Editing a nanobody against a HEAT repeat protein

The target is a HEAT repeat domain-containing protein from Oscillatoriales, possibly a single domain of it: MIEDKSVKTSNVQNSVISTGNVVGNITNTHSTSAQQKNLTEAAAEIQQLLAQLSQSYPTTTAKEKRDLAIKAIEEIDKNPDIKAKVINALRAGGTAALMELINNPVVRILTPMLDSLLEDAN

The starting binder is a nanobody, numbered sequentially along its chain: QVQLQESGGGLVQAGGSLRLSCAVSGSTIGIQTMDWYRQAPGKQRELVASLEYYGDTNYADSVKGRFTITRDNAKNTVYLQMNSLKPEDTAVYYCHADKYVYGSSSGFPDYWGQGTQVTVSS

Predicted structure:
Amino acid sequence: MIEDKSVKTSNVQNSVISTGNVVGNITNTHSTSAQQKNLTEAAAEIQQLLAQLSQSYPTTTAKEKRDLAIKAIEEIDKNPDIKAKVINALRAGGTAALMELINNPVVRILTPMLDSLLEDAN
Amino acid sequence: QVQLQESGGGLVQAGGSLRLSCAVSGSTIGIQTMDWYRQAPGKQRELVASLEYYGDTNYADSVKGRFTITRDNAKNTVYLQMNSLKPEDTAVYYCHADKYVYGSSSGFPDYWGQGTQVTVSS
């Protein structure tokens, strides 16, 4: 049977439509909203930072992309407020989810770099 | 920090095959690429094959169609399958990791194995 649903059977408004998969979402409704807010705020900070850096630094070659990604990490590290937002988002939603919200050529390089930053913070 | 150990080299006749292995120990977090290089006597070390974080591969023109880089994440091992070997493929083959290390002075210290000899006789 549905081995899960015992706790939230009332209006099923929560299960059925379900209803499904919703279990994961439902179990952390406040956390899910907080996770999404954390991801959105951190992504906005990173997106703005990358846009600013791209005005001054080219991203045509692989080396240029790597150099810009390094500068982005350095700028995050210099700003404790931004760094805390990024770390909180990584802990809450994971690196992949955060980086999906960012549109920039260096995303694929930056992703494993943020994993290293998170590893250090833990 | 990560350590790399190659194996699988040896003597093989032209037209034959070998599979090199690179065992990876330590933390793989931050790795951008795993690469195979080779160095023949009197020549500079050259890139042979590269495997990027998201799975993309790149090959030197001299080995395209003959060599294949793969990984087995469960074994933390990267492979180089070498088919249709030629005497010109004779070299010491090195495994290399291009890894971002948050907090390090270089950001991207190089990690090299000790090398494994491949000798292709005619």

Every structure and binding outcome here is computed, and none is measured.

Q: In the binder, CDR1's Q32 rests on target I109 and hydrogen-bonds to its backbone, while CDR3's D98 forms a salt bridge with target R66. What do Q32->G and D98->S do?

A: Predicted affinity decreases sharply, so the starting design remains the incumbent, the best so far. The binder shifts, with G32 only grazing target P112 and S98 only grazing R66. Both shorter residues give up a polar contact, and either could be responsible.

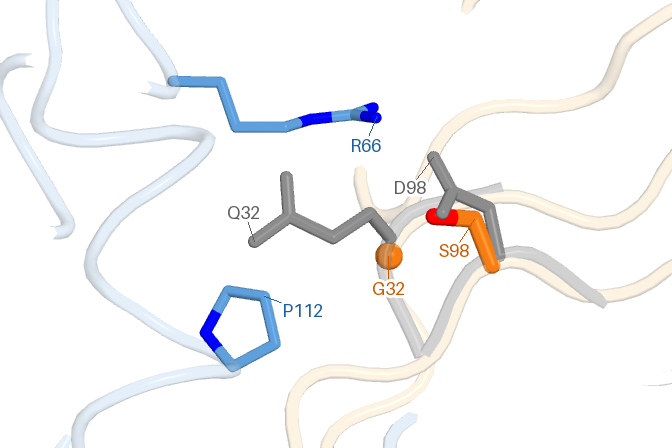
Q32->G and D98->S near target R66 and P112, with old side chains gray, new ones orange and target residues blue. Dashes in these pictures mark polar contacts in a single prediction; the text follows the consensus of the predictions, so the two can differ.

Q: Binder Y53, in CDR2, lies against target P112 and hydrogen-bonds to D115. CDR3's Y100 leans on target M113 and S116. How do Y53->F and Y100->E fare alongside Q32->V?

A: The variant ranks far worse, and no reliable complex emerges. Two edits remove hydrogen-bonding groups and the third puts a charge where a ring met methionine, but their effects cannot be separated.

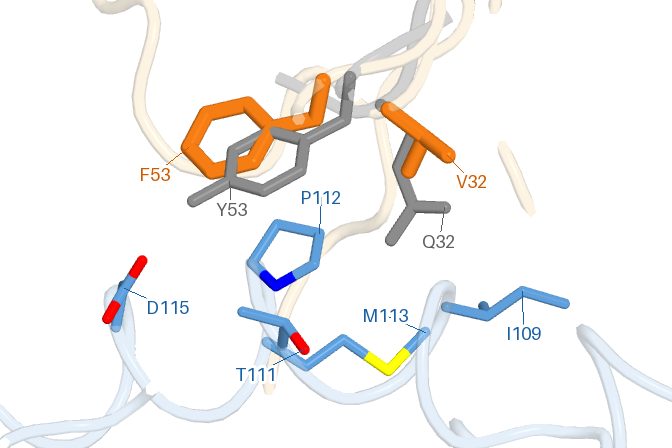
Y53->F and Q32->V with target I109, T111, P112, M113 and D115.

Q: Binder Y102, in CDR3, sits among target I73, D77, S116, L117 and D120. It hydrogen-bonds to D77 and K83 and, through its backbone, to S116. What follows from Y102->W?

A: The modelled interface deteriorates greatly. Tryptophan keeps the same neighbours and the backbone bond, but the bonds to D77 and K83 vanish and the binder moves. This site probably needs well-placed polar atoms more than a larger ring.

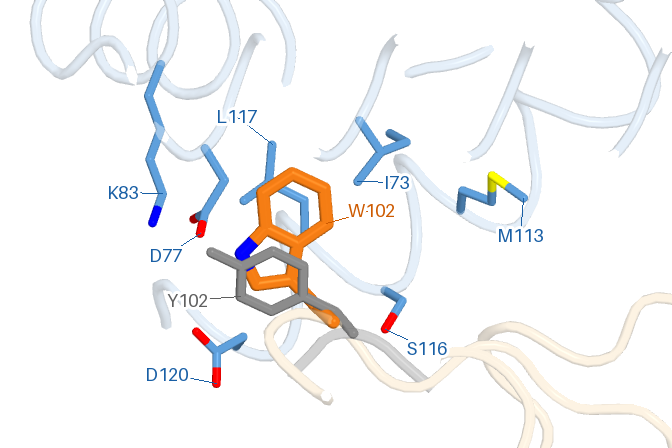
Y102->W among target I73, D77, K83, S116, L117 and D120.

Q: The binder's I31, in CDR1, brushes target P112, and its F108, in CDR3, covers target R66, I70 and M113. What about I31->T with F108->I?

A: The pair is predicted to weaken binding severely, leaving no trustworthy pose. Losing the broad ring is the likelier cause, since I31 touches so little, though neither edit is isolated.

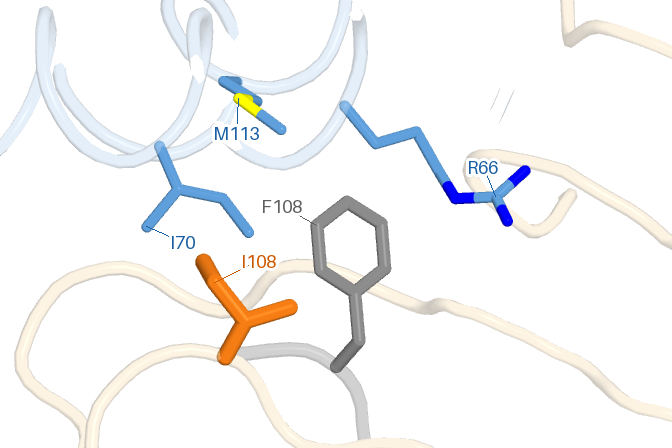
F108->I beside target R66, I70 and M113.

Q: Binder Q32 both touches target I109 and bonds to its backbone. What happens with Q32->L alone?

A: Predicted affinity decreases steeply, and the binder finds no dependable placement. Leucine is similar in size but has no amide, which suggests that the hydrogen bond helps position CDR1.

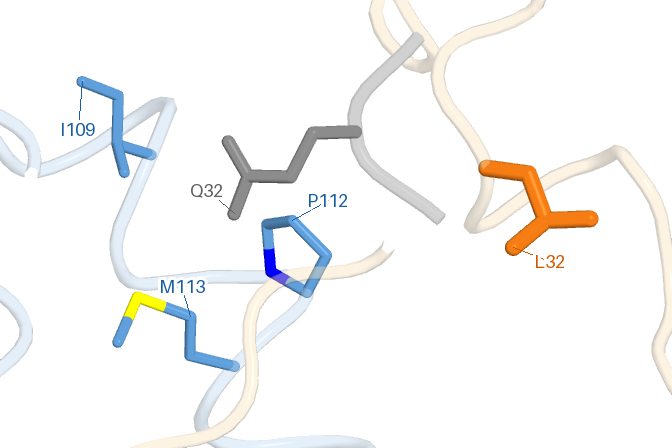
Q32->L laid onto the earlier pose, near target I109, P112 and M113.

Q: Binder S27, in CDR1, hydrogen-bonds to target E119. CDR2's Y54 lies along target R108 and bonds to T111. How does a variant with S27->G, Y54->S and F108->G, at the ring over target I70, rank?

A: It ranks worse. S54 still reaches R108 but loses the T111 bond, neither glycine holds a contact, and the displaced binder's Q32 lets go of I109. The cost is plausibly spread across these losses.

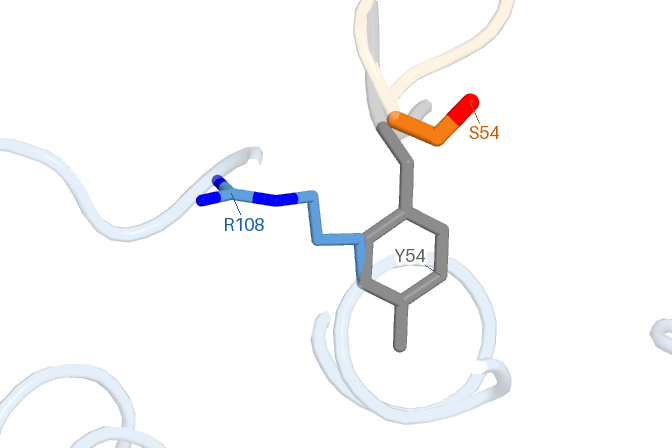
Y54->S next to target R108.

Q: CDR1's I29 nestles against target D115, S116 and E119. What results from I29->V together with Q32->L and Y54->N, at the binder residues facing target I109 and R108?

A: The modelled interface deteriorates badly, with no credible pose. Q32->L does this by itself, so little can be learned about its companions.

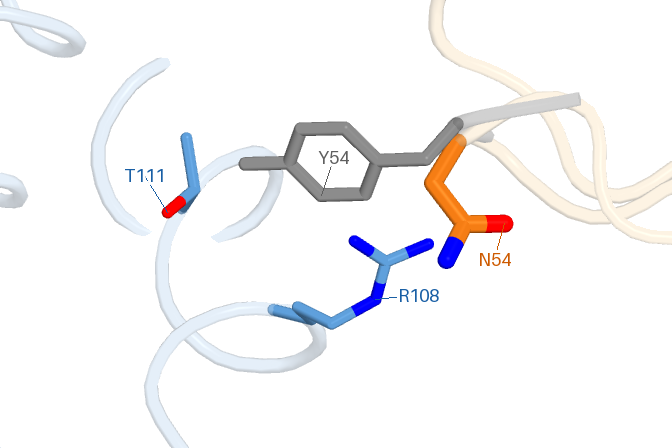
Y54->N laid onto the earlier pose, near target R108 and T111.

Q: Now I29->V, again by target D115, S116 and E119, is paired with T33->S, at a CDR1 position with no lasting target contact. What is the effect?

A: Predicted affinity increases, and both edits enter the new incumbent. V29 keeps the same partners, S33 stays clear of the target, and binder F108 loses touch with M113. These contacts do not explain the gain.

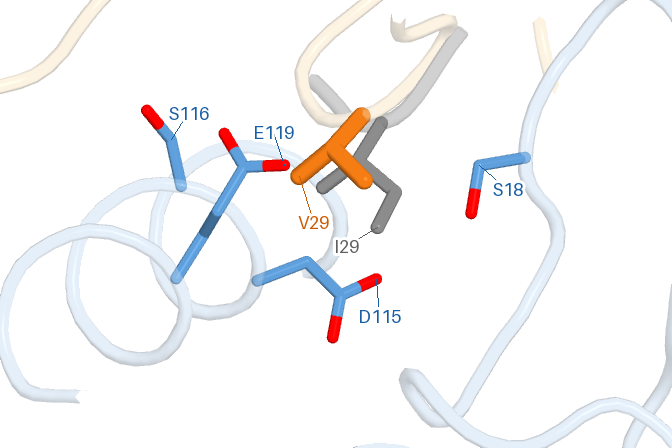
I29->V with target S18, D115, S116 and E119.

Q: Binder D98 pairs its charge with target R66. What does D98->L do?

A: The ranking is essentially unchanged, and the edit is not kept. Leucine lies against R66, and binder F108 regains M113. Nonpolar contact with the arginine apparently can stand in for the salt bridge.

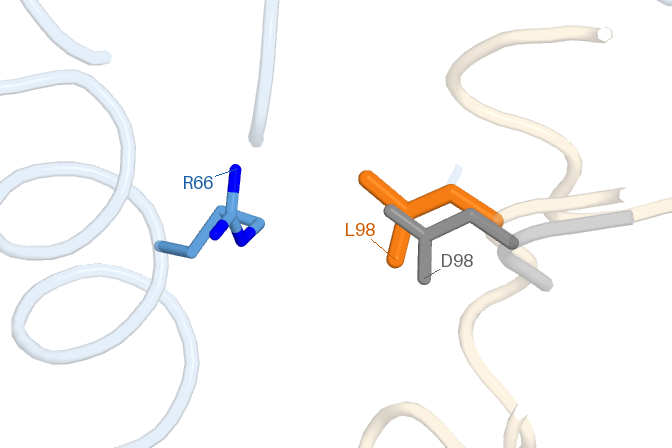
D98->L beside target R66.

Q: In the incumbent, binder Y53 now touches target I17, S18, T19 and P112, bonding to the backbone of S18, T19 and G20. What comes of Y53->G?

A: Predicted affinity holds about level, so the incumbent stays. Glycine makes no persistent contact and the binder resettles. The tyrosine's contacts seem to add little, perhaps because they vary from one model to another.

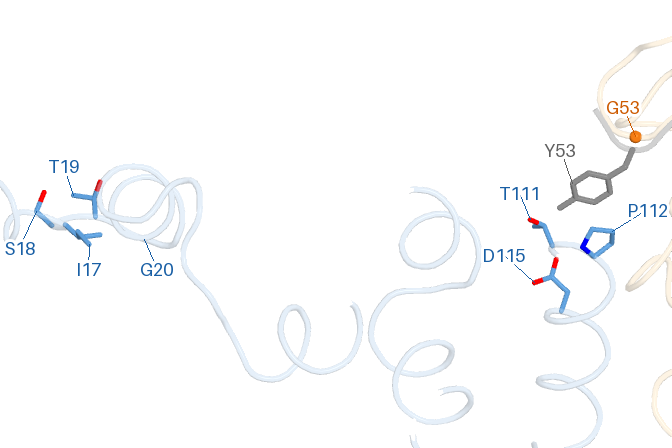
Y53->G near target I17 to G20, T111, P112 and D115.

Q: Binder I31 now touches target I17, Y54 meets target R108 and T111, and binder F108 rests on target R66 and I70. How do I31->Y, Y54->F and F108->Q fare?

A: Together they are predicted to weaken binding. Y31 and Q108 hold no contacts, F54 keeps R108 without the T111 bond, and binder Y100 reaches I70 in an altered pose. Glutamine probably suits the nonpolar I70 poorly, but the other edits may contribute.

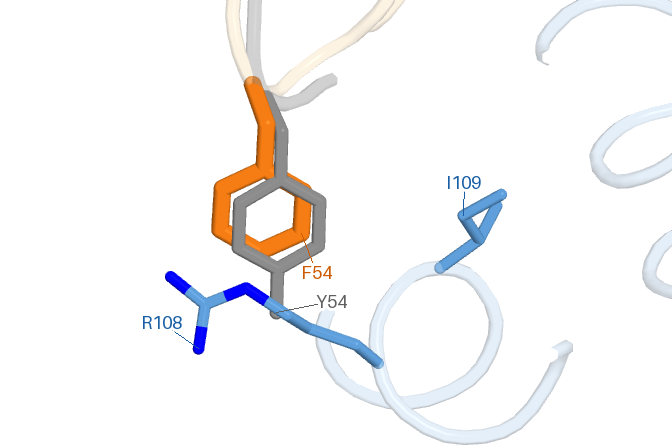
Y54->F with target R108 and I109.

Q: Take binder Y53, by target I17 to G20 and P112, D98, paired with target R66, and F108, on R66 and I70. What follows from Y53->R, D98->E and F108->Y?

A: This variant ranks much worse. The pose changes, yet R53 forms a salt bridge with target D115, E98 keeps the one with R66, and Y108 covers R66, I70 and M113. Such reasonable-looking contacts leave the drop unexplained.

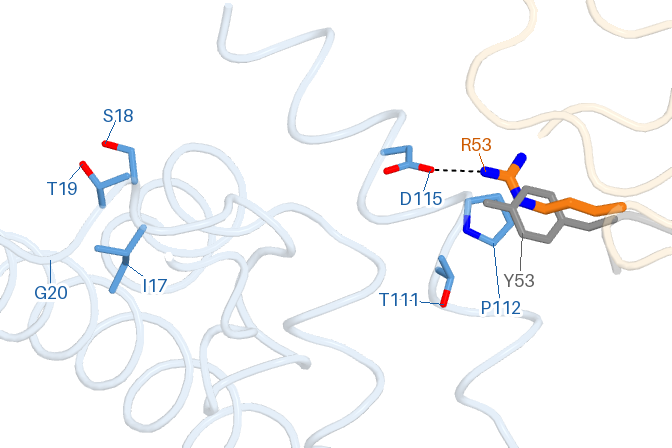
Y53->R near target I17 to G20, T111, P112 and D115.

Q: Binder P109, in CDR3, has no regular contact with the target. What does P109->V do?

A: The modelled interface improves, and V109 is carried forward. Valine stays off the target too, but its neighbour F108 recovers M113. Removing proline's backbone constraint may let the loop seat that ring better.

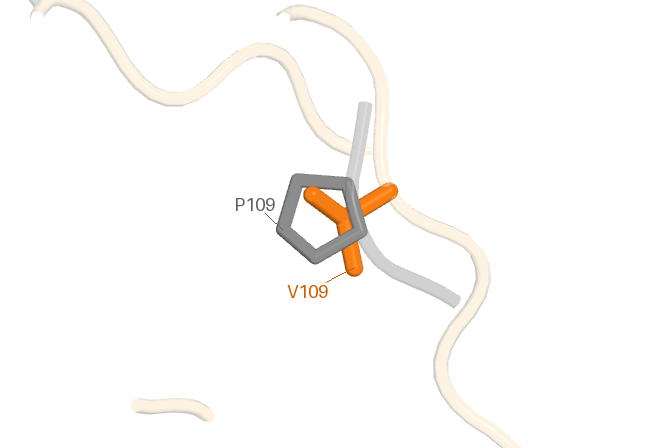
P109->V, with no target residue close enough to be drawn.

Q: CDR1's T28 skims target S18, Y54 lies on target R108 and bonds to T111, and D98 pairs with target R66. What about T28->N, Y54->F and D98->S?

A: Predicted affinity decreases. The binder shifts, N28 sits free, F54 keeps its neighbours without the hydrogen bond, and S98 scarcely reaches R66. Unlike leucine, serine may be too short to replace the salt bridge, although this edit is not isolated.

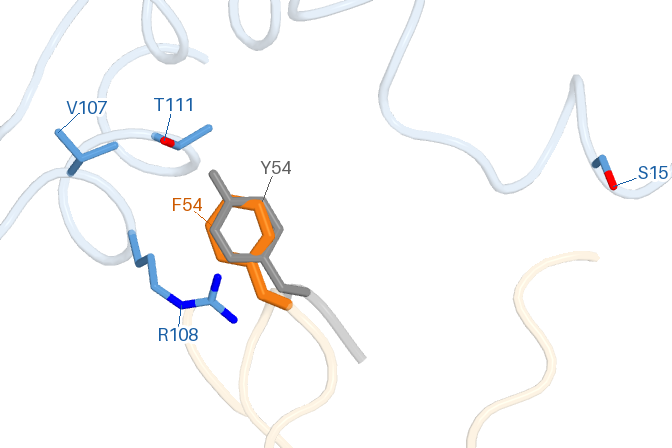
Y54->F among target S15, V107, R108 and T111.

Q: Binder Y53 now touches target I17, T111 and P112 and bonds to D115. CDR2's D56 forms a salt bridge with target R108, and Y102 bonds to target D77 and K83. What do Y53->W, D56->Q and Y102->H bring?

A: The variant ranks better and becomes the incumbent, with all three edits. In an adjusted pose, W53 spreads over target R108, T111 and P112 and bonds to the R108 backbone. H102 bonds to D77 and D120 and keeps the backbone bond to S116. Q56 leaves the interface, and Y54 loses its T111 bond. A broad ring at 53 and a compact polar one at 102 plausibly outweigh those losses, but no single edit can be credited.

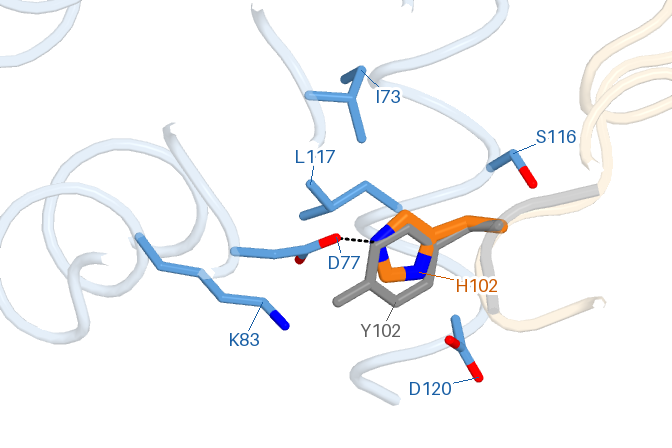
Y102->H among target I73, D77, K83, S116, L117 and D120.

Q: Binder F108 spans target R66, I70 and M113. How does F108->L fare?

A: It is predicted to weaken binding greatly. Leucine reaches only I70, the binder moves, and its Q32 no longer rests against I109. Being nonpolar seems insufficient here without the ring's flat reach.

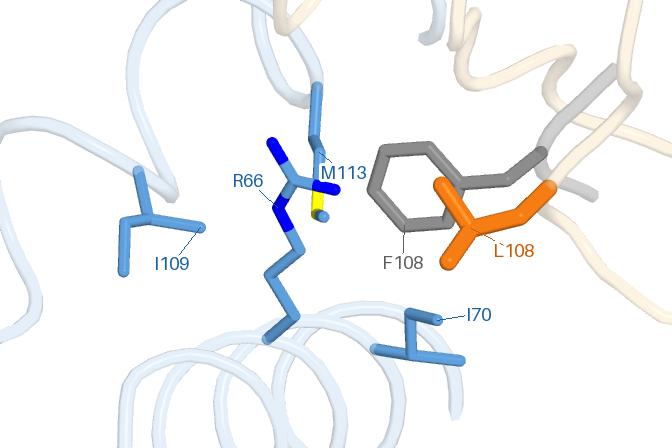
F108->L with target R66, I70, I109 and M113.

Q: Binder Y100 leans on target M113 and S116, with a backbone bond to the latter, while H102 bonds to target D77 and D120. What results from Y100->F and H102->R?

A: The modelled interface deteriorates sharply. F100 touches I73 and M113 but loses S116. R102 forms salt bridges with D77 and D120, yet brings its positive charge close to target K83. That repulsion, the lost S116 contact or both could be responsible.

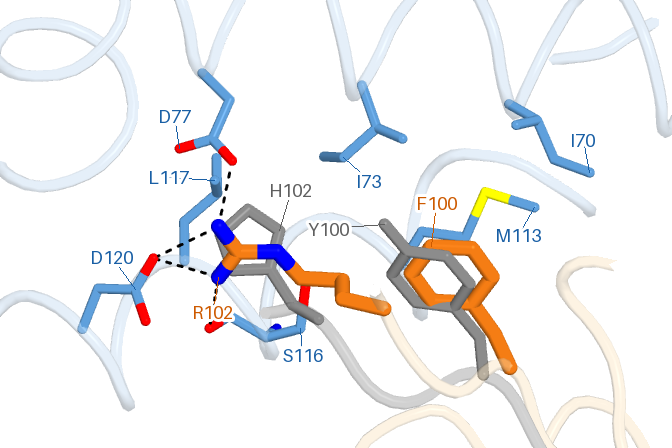
H102->R and Y100->F with target I70, I73, D77, M113, S116, L117 and D120.

Q: Binder S27 bonds to target E119, and the rings of binder Y100 and F108 share target M113. What happens with S27->N, Y100->A and F108->S?

A: Predicted affinity decreases drastically, and no convincing complex forms. Removing both rings probably strips the cover from the nonpolar patch around M113, while the part played by N27 is unclear.

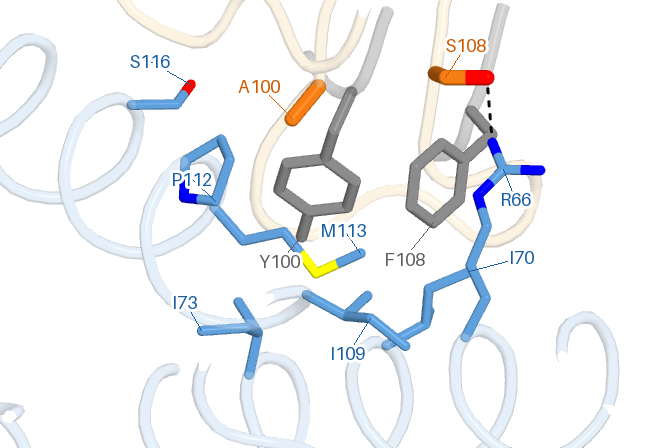
Y100->A and F108->S near target R66, I70, I73, I109, P112, M113 and S116.

The best design overall carries I29->V, T33->S, Y53->W, D56->Q, Y102->H and P109->V. It ranks far better than the start and has a confidently predicted interface.

Its sequence is: QVQLQESGGGLVQAGGSLRLSCAVSGSTVGIQSMDWYRQAPGKQRELVASLEWYGQTNYADSVKGRFTITRDNAKNTVYLQMNSLKPEDTAVYYCHADKYVHGSSSGFVDYWGQGTQVTVSS

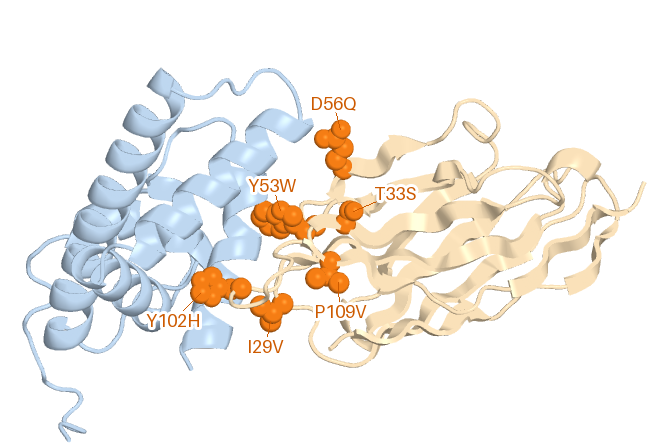
The whole final complex, with the target pale blue, the binder pale orange and side chains that differ from the start as orange spheres.

On this helical surface, the predictions favor three binder anchors: glutamine at 32 to bond with the backbone of target I109, phenylalanine at 108 across target R66, I70 and M113, and a ring at 102 that hydrogen-bonds to target D77. Histidine or tyrosine serves at 102, with histidine in the best design.

Supporting evidence comes from combined edits for binder S27 by target E119, V29 against D115 and S116, Y54 along R108, and Y100 on M113 and S116. Binder position 53 is tolerant, with tryptophan over target P112 in the best design. Position 98 accepts aspartate or leucine against target R66, and valine is preferred to proline at binder 109, despite making no contact.

The predictions argue against leucine at binder 32 or 108, tryptophan at 102 and, less certainly, arginine at 102 beside target K83. Added salt bridges alone do not ensure a better predicted binder.